Designing a nanobody against a bacterial FHA domain

The target was an FHA (forkhead-associated) domain-containing protein from Gammaproteobacteria, possibly a single domain of it. The site lay mostly on its β-strands and partly on neighbouring loops. All structures and binding effects described here were computed, and none was measured.

Target sequence: MAEGSLCPILELRCQGKVLGRYSLEPFHSLSIGRDPGNPIVVNDPAISRHHAEIFTLSTQRRDVVIKDLGSTNGTRVRGQRIERQILEIGDVIQLGSHELVLVRS

Starting nanobody: EVQLVESGGGLVQPGGSLRLSCAASGSIPSIILSAWYRQAPGKGRELVAGIFKDGIIAYADSVKGRFTISRDNAKNTLYLQMNSLRPEDTAVYYCAFLITYRGTGRQRKYWGQGTLVTVSS

A model of the two together, with the target as the first chain:
């Protein structure tokens, strides 16, 4: 069971504005990129067509992982370029001028 | 077409050990996640441990240091070594594979039928 009865979500933000919210389903993934076929589309010239992917093992702590898909400009979490990173509530994924933020729903 | 068969469950005393196996058969496309889940009576199914295609491993906090997930790619077999078992580990244990076709983002989830682990003094 998800702690707190609510699943975490990802908020896509640009310059403080929330552009979208994405629910995380257990044992599922969401890809991120400029390509309109991605579940999470980031319309930003610094972002690869198939940039990164979020894997959700469950909605419990430490069960959400981001993986870079060999992007041109890389994926950064808390200022560090990552290949893969376990995410925690409050983590900010840097995507050019955009951010994806893992928040408590 | 993918079939997953768990084995290795049983009755064990607290402090004991068991090793679960999950054999996959059939034509298996790209596996991106392999995982063990468990479901205790009256509770929801919860993650126990998972392993990504690239080898990253995740464990539920309740099993860290006691359980070890591993995979034999040559045999398409997923393992869970369970040590220092406790009564609260009693559950039906399921293996699961998440697969995708050619990086299209489309996914299929395959689950085994489960193997019962009972930890009782």
């Amino acid at each position: 069971m998800a702690e707190g009865s609510l699943c975490p979500i990802l908020e896509l933000r640009c310059q403080g504005k929330v552009l979208g919210r994405y629910s995380l389903e257990p044992f599922h993934s969401l890809s991120i990129g400029r390509d309109p076929g991605n579940p999470i589309v980031v319309n930003d010239p610094a972002i690869s067509r198939h940039h990164a992917e979020i894997f959700t093992l469950s909605t419990q702590r430490r069960d959400v992982v981001i993986k870079d898909l060999g992007s041109t400009n890389g994926t950064r979490v808390r200022g560090q370029r990552i290949e893969r990173q376990i995410l925690e509530i409050g983590d900010v994924i840097q995507l050019g001028s955009h951010e994806l933020v893992l928040v408590r729903s | 077409e993918v079939q997953l068969v768990e084995s290795g469950g049983g009755l064990v005393q607290p402090g004991g050990s068991l090793r679960l196996s999950c054999a996959a058969s059939g034509s298996i496309p790209s596996i991106i996640l392999s995982a063990w889940y468990r479901q205790a009576p009256g509770k929801g199914r919860e993650l126990v441990a998972g392993i990504f295609k690239d080898g990253i491993i995740a464990y539920a906090d309740s099993v860290k240091g006691r359980f070890t997930i591993s995979r034999d790619n040559a045999k398409n077999t997923l393992y869970l070594q369970m040590n220092s078992l406790r009564p609260e580990d009693t559950a039906v244990y399921y293996c699961a594979f998440l697969i995708t076709y050619r990086g299209t983002g489309r996914q299929r989830k395959y689950w085994g039928q489960g193997t019962l682990v009972t930890v009782s003094s």

Residues are numbered sequentially along each chain, without an antibody numbering scheme. On the target, Phe27, Phe55, Leu57 and Val65 offered nonpolar surface, flanked by polar residues such as His28, Ser29, Glu53, Asp63, Lys67 and Arg84. The starting nanobody engaged this site through all three CDR loops and framework residues including Tyr37 and Leu47. Each variant was built from the running best and compared with it.

1. The S34T+I56F variant was predicted to bind the target better. In CDR2, Phe56 packed against target Arg84 as isoleucine had, while CDR1 position 34 made no steady contact before or after. An aromatic face may suit arginine's flat guanidinium group, but neither mutation was tested alone. This variant became the running best.

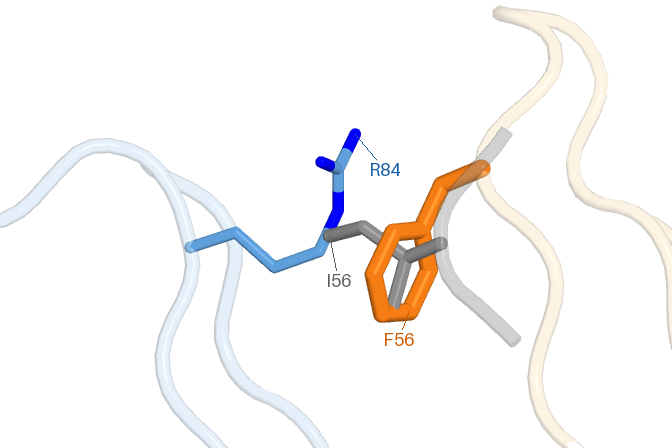
I56F beside target Arg84, with the old side chain gray, the new one orange and target residues blue. Throughout, dashed lines are the polar contacts of just the one model drawn; the discussion ignores those that don't recur across predictions.

2. One would expect the L33Y+F52V+F56E variant, compared with the running best, to bind far more weakly. No reliable binding pose emerged. Binder Leu33 in CDR1 and Phe52 in CDR2 had together covered target Phe27, Phe55, Leu57 and Val65. Enlarging one and shrinking the other plausibly spoiled that fit, although Phe56 was lost too.

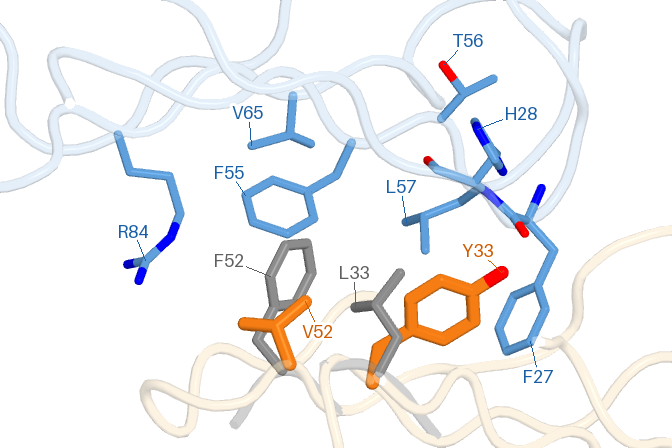
L33Y and F52V overlaid on the earlier pose, near target Phe27, Phe55, Leu57 and Val65.

3. There was reason to expect that D54E made binding weaker. Asp54 in CDR2 had formed salt bridges with both Lys67 and Arg84 of the target, whereas glutamate engaged only Lys67. The charge was unchanged, so the extra methylene probably placed the carboxylate less comfortably between the two.

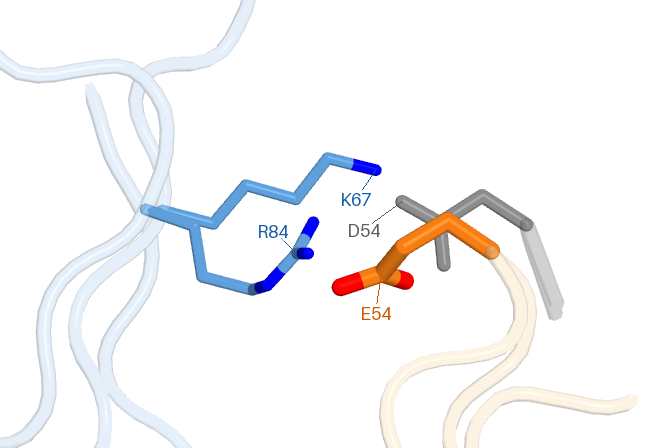
D54E with target Lys67 and Arg84.

4. The L33P+F56H variant was predicted to bind much worse. It could not be placed on the target with confidence. Proline has less reach than leucine toward target Phe27, Phe55 and Leu57 and constrains the backbone, while histidine put a smaller, more polar ring where Phe56 had met target Arg84. Either could have been responsible.

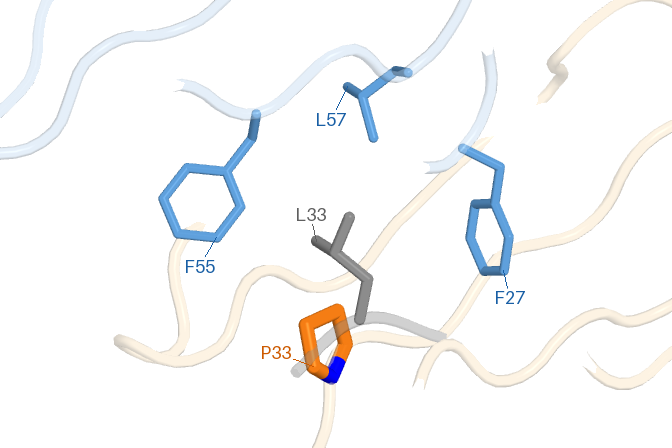
L33P overlaid on the earlier pose, near target Phe27, Phe55 and Leu57.

5. One would expect the F52H variant to bind more tightly than the running best. Histidine gave up phenylalanine's contacts with target Leu57 and Val65 but kept Phe55, packed against Glu53 and Lys67, and hydrogen-bonded to Glu53. Binder Phe56 now reached target Phe55 and Val65, while binder Ile32 and Gln107 lost some contacts. A polar ring apparently suited this border between nonpolar and charged surface. The mutation was carried forward.

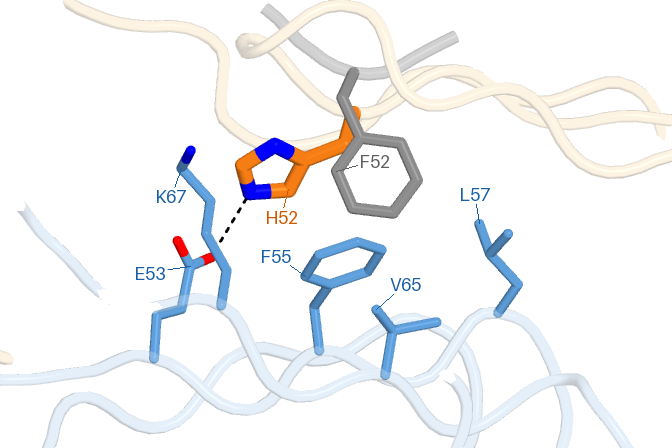
F52H among target Glu53, Phe55, Leu57, Val65 and Lys67.

6. There was reason to expect that K53Y+A58K+Y101P made binding stronger. In CDR2, Ala58 had only grazed target Leu57. Lysine laid its chain against target Leu57, Arg62 and Ile86, hydrogen-bonded to the Arg62 backbone and formed a salt bridge with Asp63. Binder Tyr53 merely brushed target Glu53 and Leu69, and Pro101 in CDR3 made no lasting contact. Lys58 therefore looked the likeliest contributor, and all three mutations entered the running best.

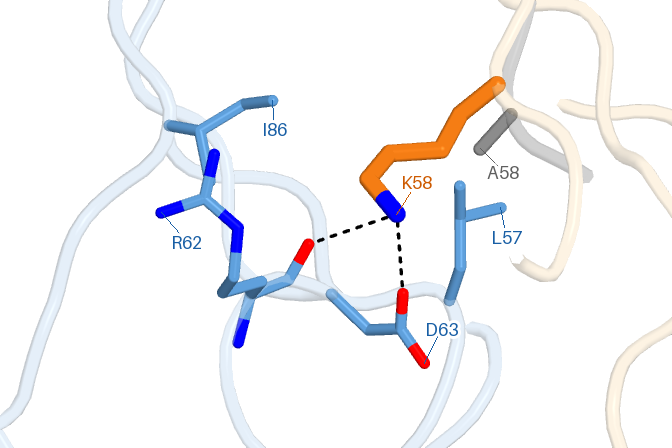
A58K with target Leu57, Arg62, Asp63 and Ile86.

7. The K58S variant was predicted to bind worse. Serine hydrogen-bonded to target Asp63, but lysine's salt bridge, backbone hydrogen bond and packing all disappeared. This single mutation showed that Lys58 mattered, probably through both its length and its charge, so lysine stayed.

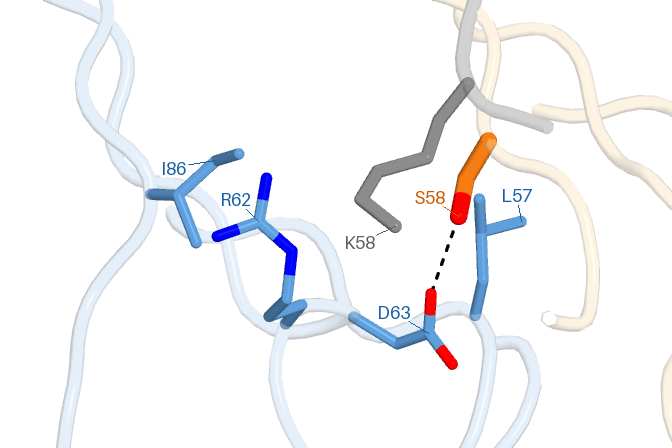
K58S with target Leu57, Arg62, Asp63 and Ile86.

8. One would expect the G50P+Y53Q+L98D variant to bind more weakly. In CDR3, Leu98 had packed on target Phe27 and His28; aspartate kept Phe27 and hydrogen-bonded to His28 and the Ser29 backbone. In CDR2, Gln53 hardly touched the target, while Pro50 met target Leu57, with which binder Leu33 and Tyr37 lost contact. Crowding at Leu57 or burying a charge beside Phe27 may have outweighed the new bonds.

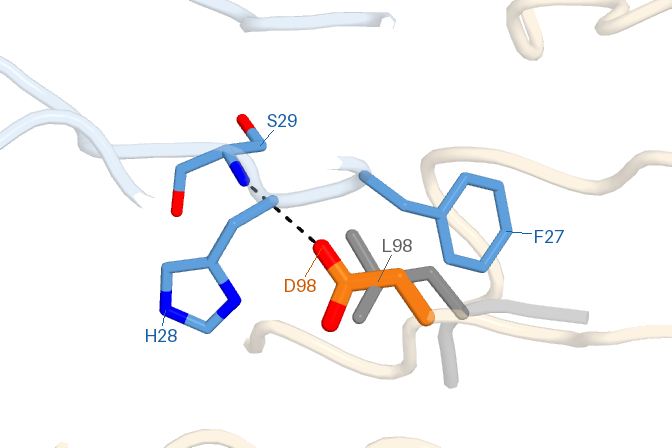
L98D with target Phe27, His28 and Ser29.

9. There was reason to expect that L33I made binding weaker. Isoleucine touched the same target residues as leucine, Phe27, Phe55 and Leu57, so the contacts did not explain the result. Leucine's particular shape may simply have fitted better.

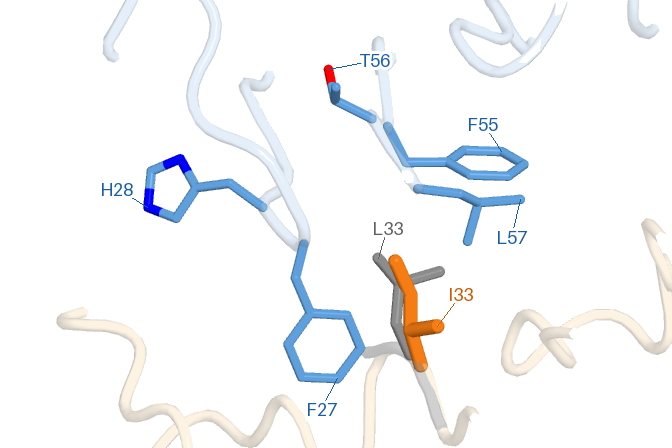
L33I near target Phe27, Phe55 and Leu57.

10. The D54E+K58Q+Q107T variant was predicted to bind far worse. This time binder Glu54 kept both salt bridges. Gln58 hydrogen-bonded to target Asp63 and the Arg62 backbone but lacked lysine's charge and packed only on Leu57. In CDR3, Thr107 rested on target His28 without glutamine's hydrogen bonds to His28 and Ser29, and binder His52 lost its bond to target Glu53. Several losses probably added up.

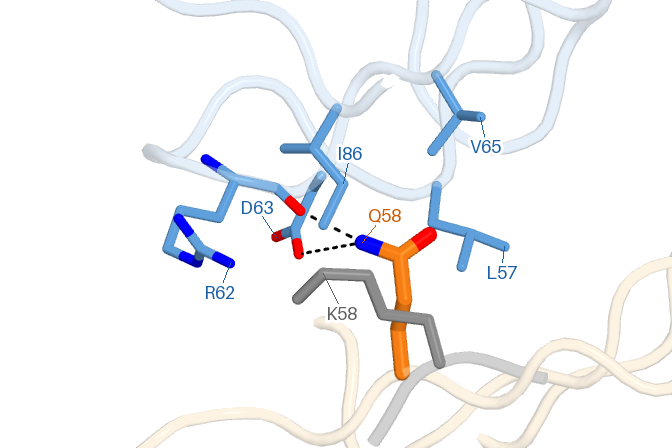
K58Q near target Leu57, Arg62, Asp63 and Ile86.

11. One would expect the G50N+F56L+K109G variant to bind much more weakly. The modelling found no convincing pose. In CDR3, Lys109 had formed a salt bridge with target Glu25, bonded to the Pro26 backbone and packed on Phe27 and His28, using a side chain that glycine lacks. The variant also removed the ring of binder Phe56 and added bulk beside target Leu57, so no single cause could be assigned.

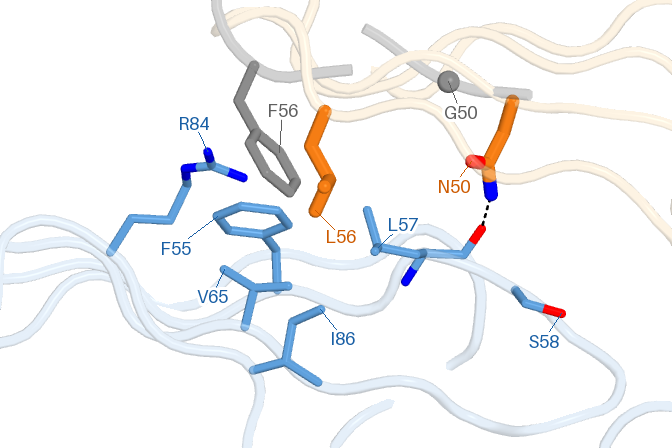
F56L and G50N near target Phe55, Leu57, Val65 and Arg84.

12. There was reason to expect that L33N+D54G+F56Y made binding far weaker. Its pose was likewise uncertain. Asn33 would put a polar amide against the target's nonpolar patch, and Gly54 could not pair with target Lys67 or Arg84. Beside those changes, the effect of adding a hydroxyl to binder Phe56 could not be judged.

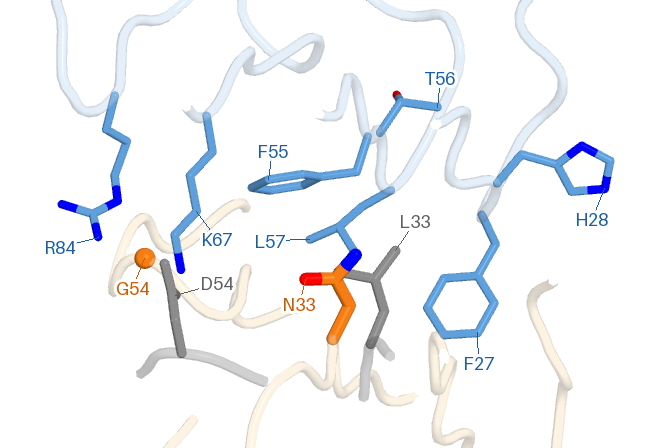
L33N and D54G near target Phe27, Phe55, Leu57, Lys67 and Arg84.

13. The K109R variant was predicted to bind about as well. Arginine preserved the salt bridge with target Glu25 and the packing on Phe27, though not the contacts with Pro26 and His28. A long, positive side chain seemed sufficient here. With no clear gain, the running best kept lysine.

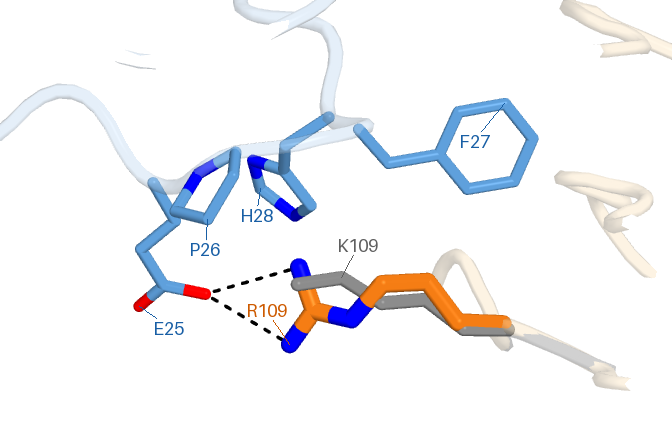
K109R with target Glu25, Pro26, Phe27 and His28.

14. One would expect the T34S+K58A+G105L variant to bind more weakly. Binder position 34 only skimmed target Phe27 with either side chain, and Leu105 in CDR3 found new packing on target Gly37, Asn38 and Pro39. Ala58, however, gave up nearly all of lysine's contacts around target Asp63. That was the probable cost, in line with K58S.

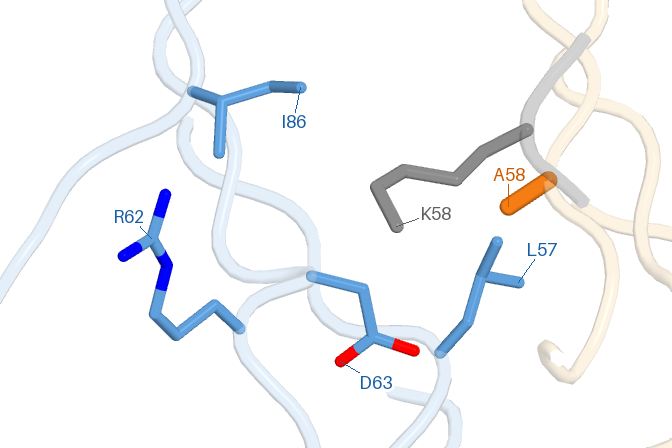
K58A with target Leu57, Arg62, Asp63 and Ile86.

15. There was reason to expect that L98Q+Q107N made binding much weaker. Binder Gln98 still packed on target Phe27 and His28 and added hydrogen bonds to the target backbone. The shorter Asn107 kept only its bond to the target's Ser29 backbone, and binder Lys58 lost some contacts. As with aspartate at 98, new hydrogen bonds did not rescue the variant, perhaps because burying polar groups means stripping away their water.

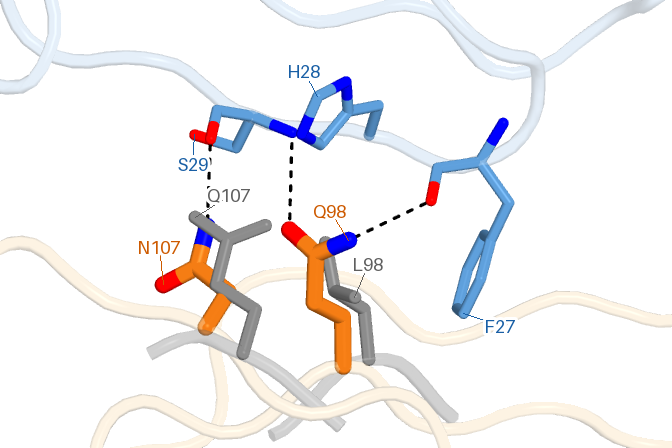
L98Q and Q107N with target Phe27, His28 and Ser29.

16. The H52I variant was predicted to bind about as well. Isoleucine lost the hydrogen bond to target Glu53 but packed on Phe55 and Val65, and binder Ile32 and Tyr53 took up contact with Phe55 as binder Phe56 lost it. The bond was thus dispensable, with nonpolar packing apparently compensating. Histidine remained in the running best.

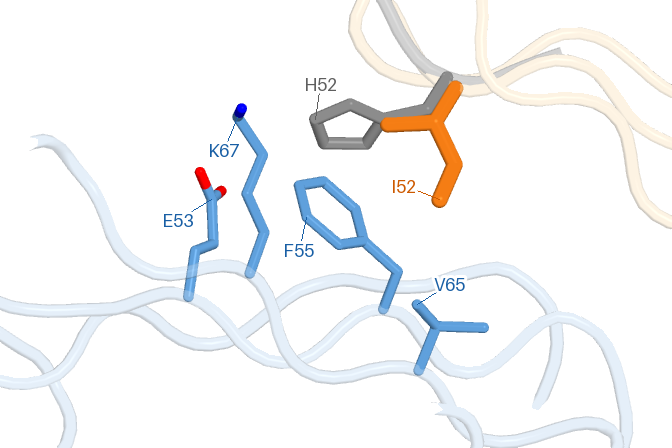
H52I among target Glu53, Phe55, Val65 and Lys67.

17. One would expect the I32W+Y53N+F56G variant to bind far more weakly. In CDR1, Trp32 gained packing on target Ser31, Glu53 and Leu69, while Asn53 stayed peripheral. Gly56 abandoned phenylalanine's contacts with target Phe55, Val65 and Arg84, and binder Gln107 and Lys109 lost hydrogen bonds to the target backbone. Removing the ring was a likely cause, though the bulky tryptophan may have contributed.

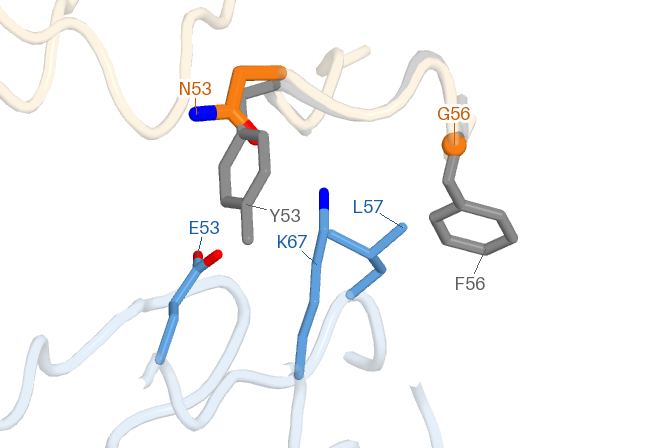
F56G and Y53N near target Glu53, Leu57 and Lys67, with the old binder overlaid on the new pose.

18. There was reason to expect that I32Y made binding neither appreciably stronger nor weaker. Isoleucine had scarcely reached target Ser29 and Glu53; tyrosine hydrogen-bonded to both and also packed on Phe55. Binder Gln107 lost its bond to target His28, which may have offset the gain. The mutation was not kept.

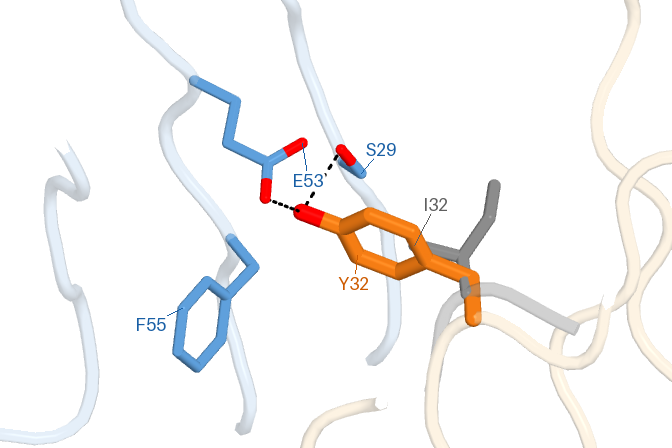
I32Y with target Ser29, Glu53 and Phe55.

19. The F56L+A96L+L98M variant was predicted to bind far worse. The nanobody shifted on the target. In CDR3, Leu96 and Met98 no longer packed on target Phe27, Leu56 lost target Val65 and Arg84, and framework Tyr37 lost both Phe27 and its hydrogen bond to the Leu57 backbone. Leucine may have been too large for alanine's place against Phe27, but its effect was not isolated.

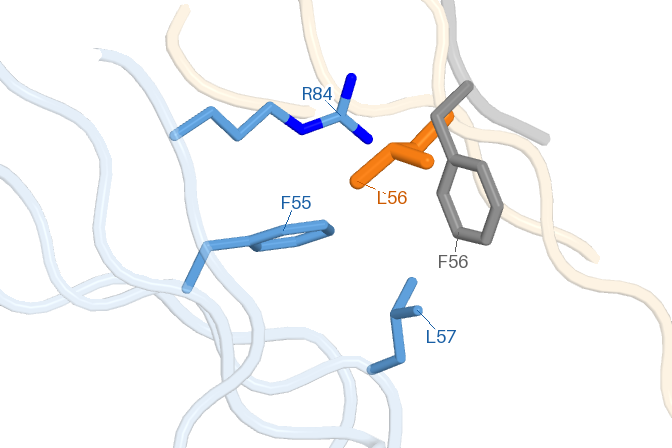
F56L near target Phe55, Leu57 and Arg84, with the old binder overlaid on the new pose.

The best design overall was variant 6, carrying S34T+F52H+K53Y+I56F+A58K+Y101P. It was predicted to bind far better than the starting nanobody, and its interface was modelled with confidence.

Final nanobody: EVQLVESGGGLVQPGGSLRLSCAASGSIPSIILTAWYRQAPGKGRELVAGIHYDGFIKYADSVKGRFTISRDNAKNTLYLQMNSLRPEDTAVYYCAFLITPRGTGRQRKYWGQGTLVTVSS

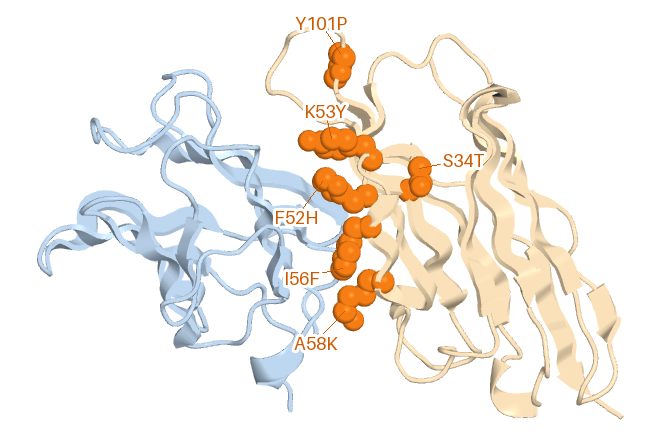
The final complex, with the target pale blue, the binder pale orange and side chains that differ from the start as orange spheres.

The predictions favored a closely fitted nonpolar centre. Binder Leu33 covered target Phe27, Phe55 and Leu57, and even isoleucine fell short there. Ala35, Ala96 and Leu98 surrounded target Phe27, while Tyr37 packed on it and bonded to the backbone of target Leu57, against which Leu47 rested. Phe56 spanned target Phe55, Val65 and Arg84. Every variant that replaced it fared much worse, although always alongside other mutations. Position 52 accepted histidine or isoleucine.

Around that centre, the predictions favored complementary polar groups of the right length: Asp54 for target Lys67 and Arg84, Lys58 for target Asp63, Gln107 for target His28 and Ser29, and lysine or arginine at 109 for target Glu25. They argued against lengthening Asp54 or shortening Lys58 and, less directly, against polar residues at 33 or 98 and added bulk at 50 or 96. Extra contacts at the rim, as from Tyr32, did not by themselves improve predicted binding.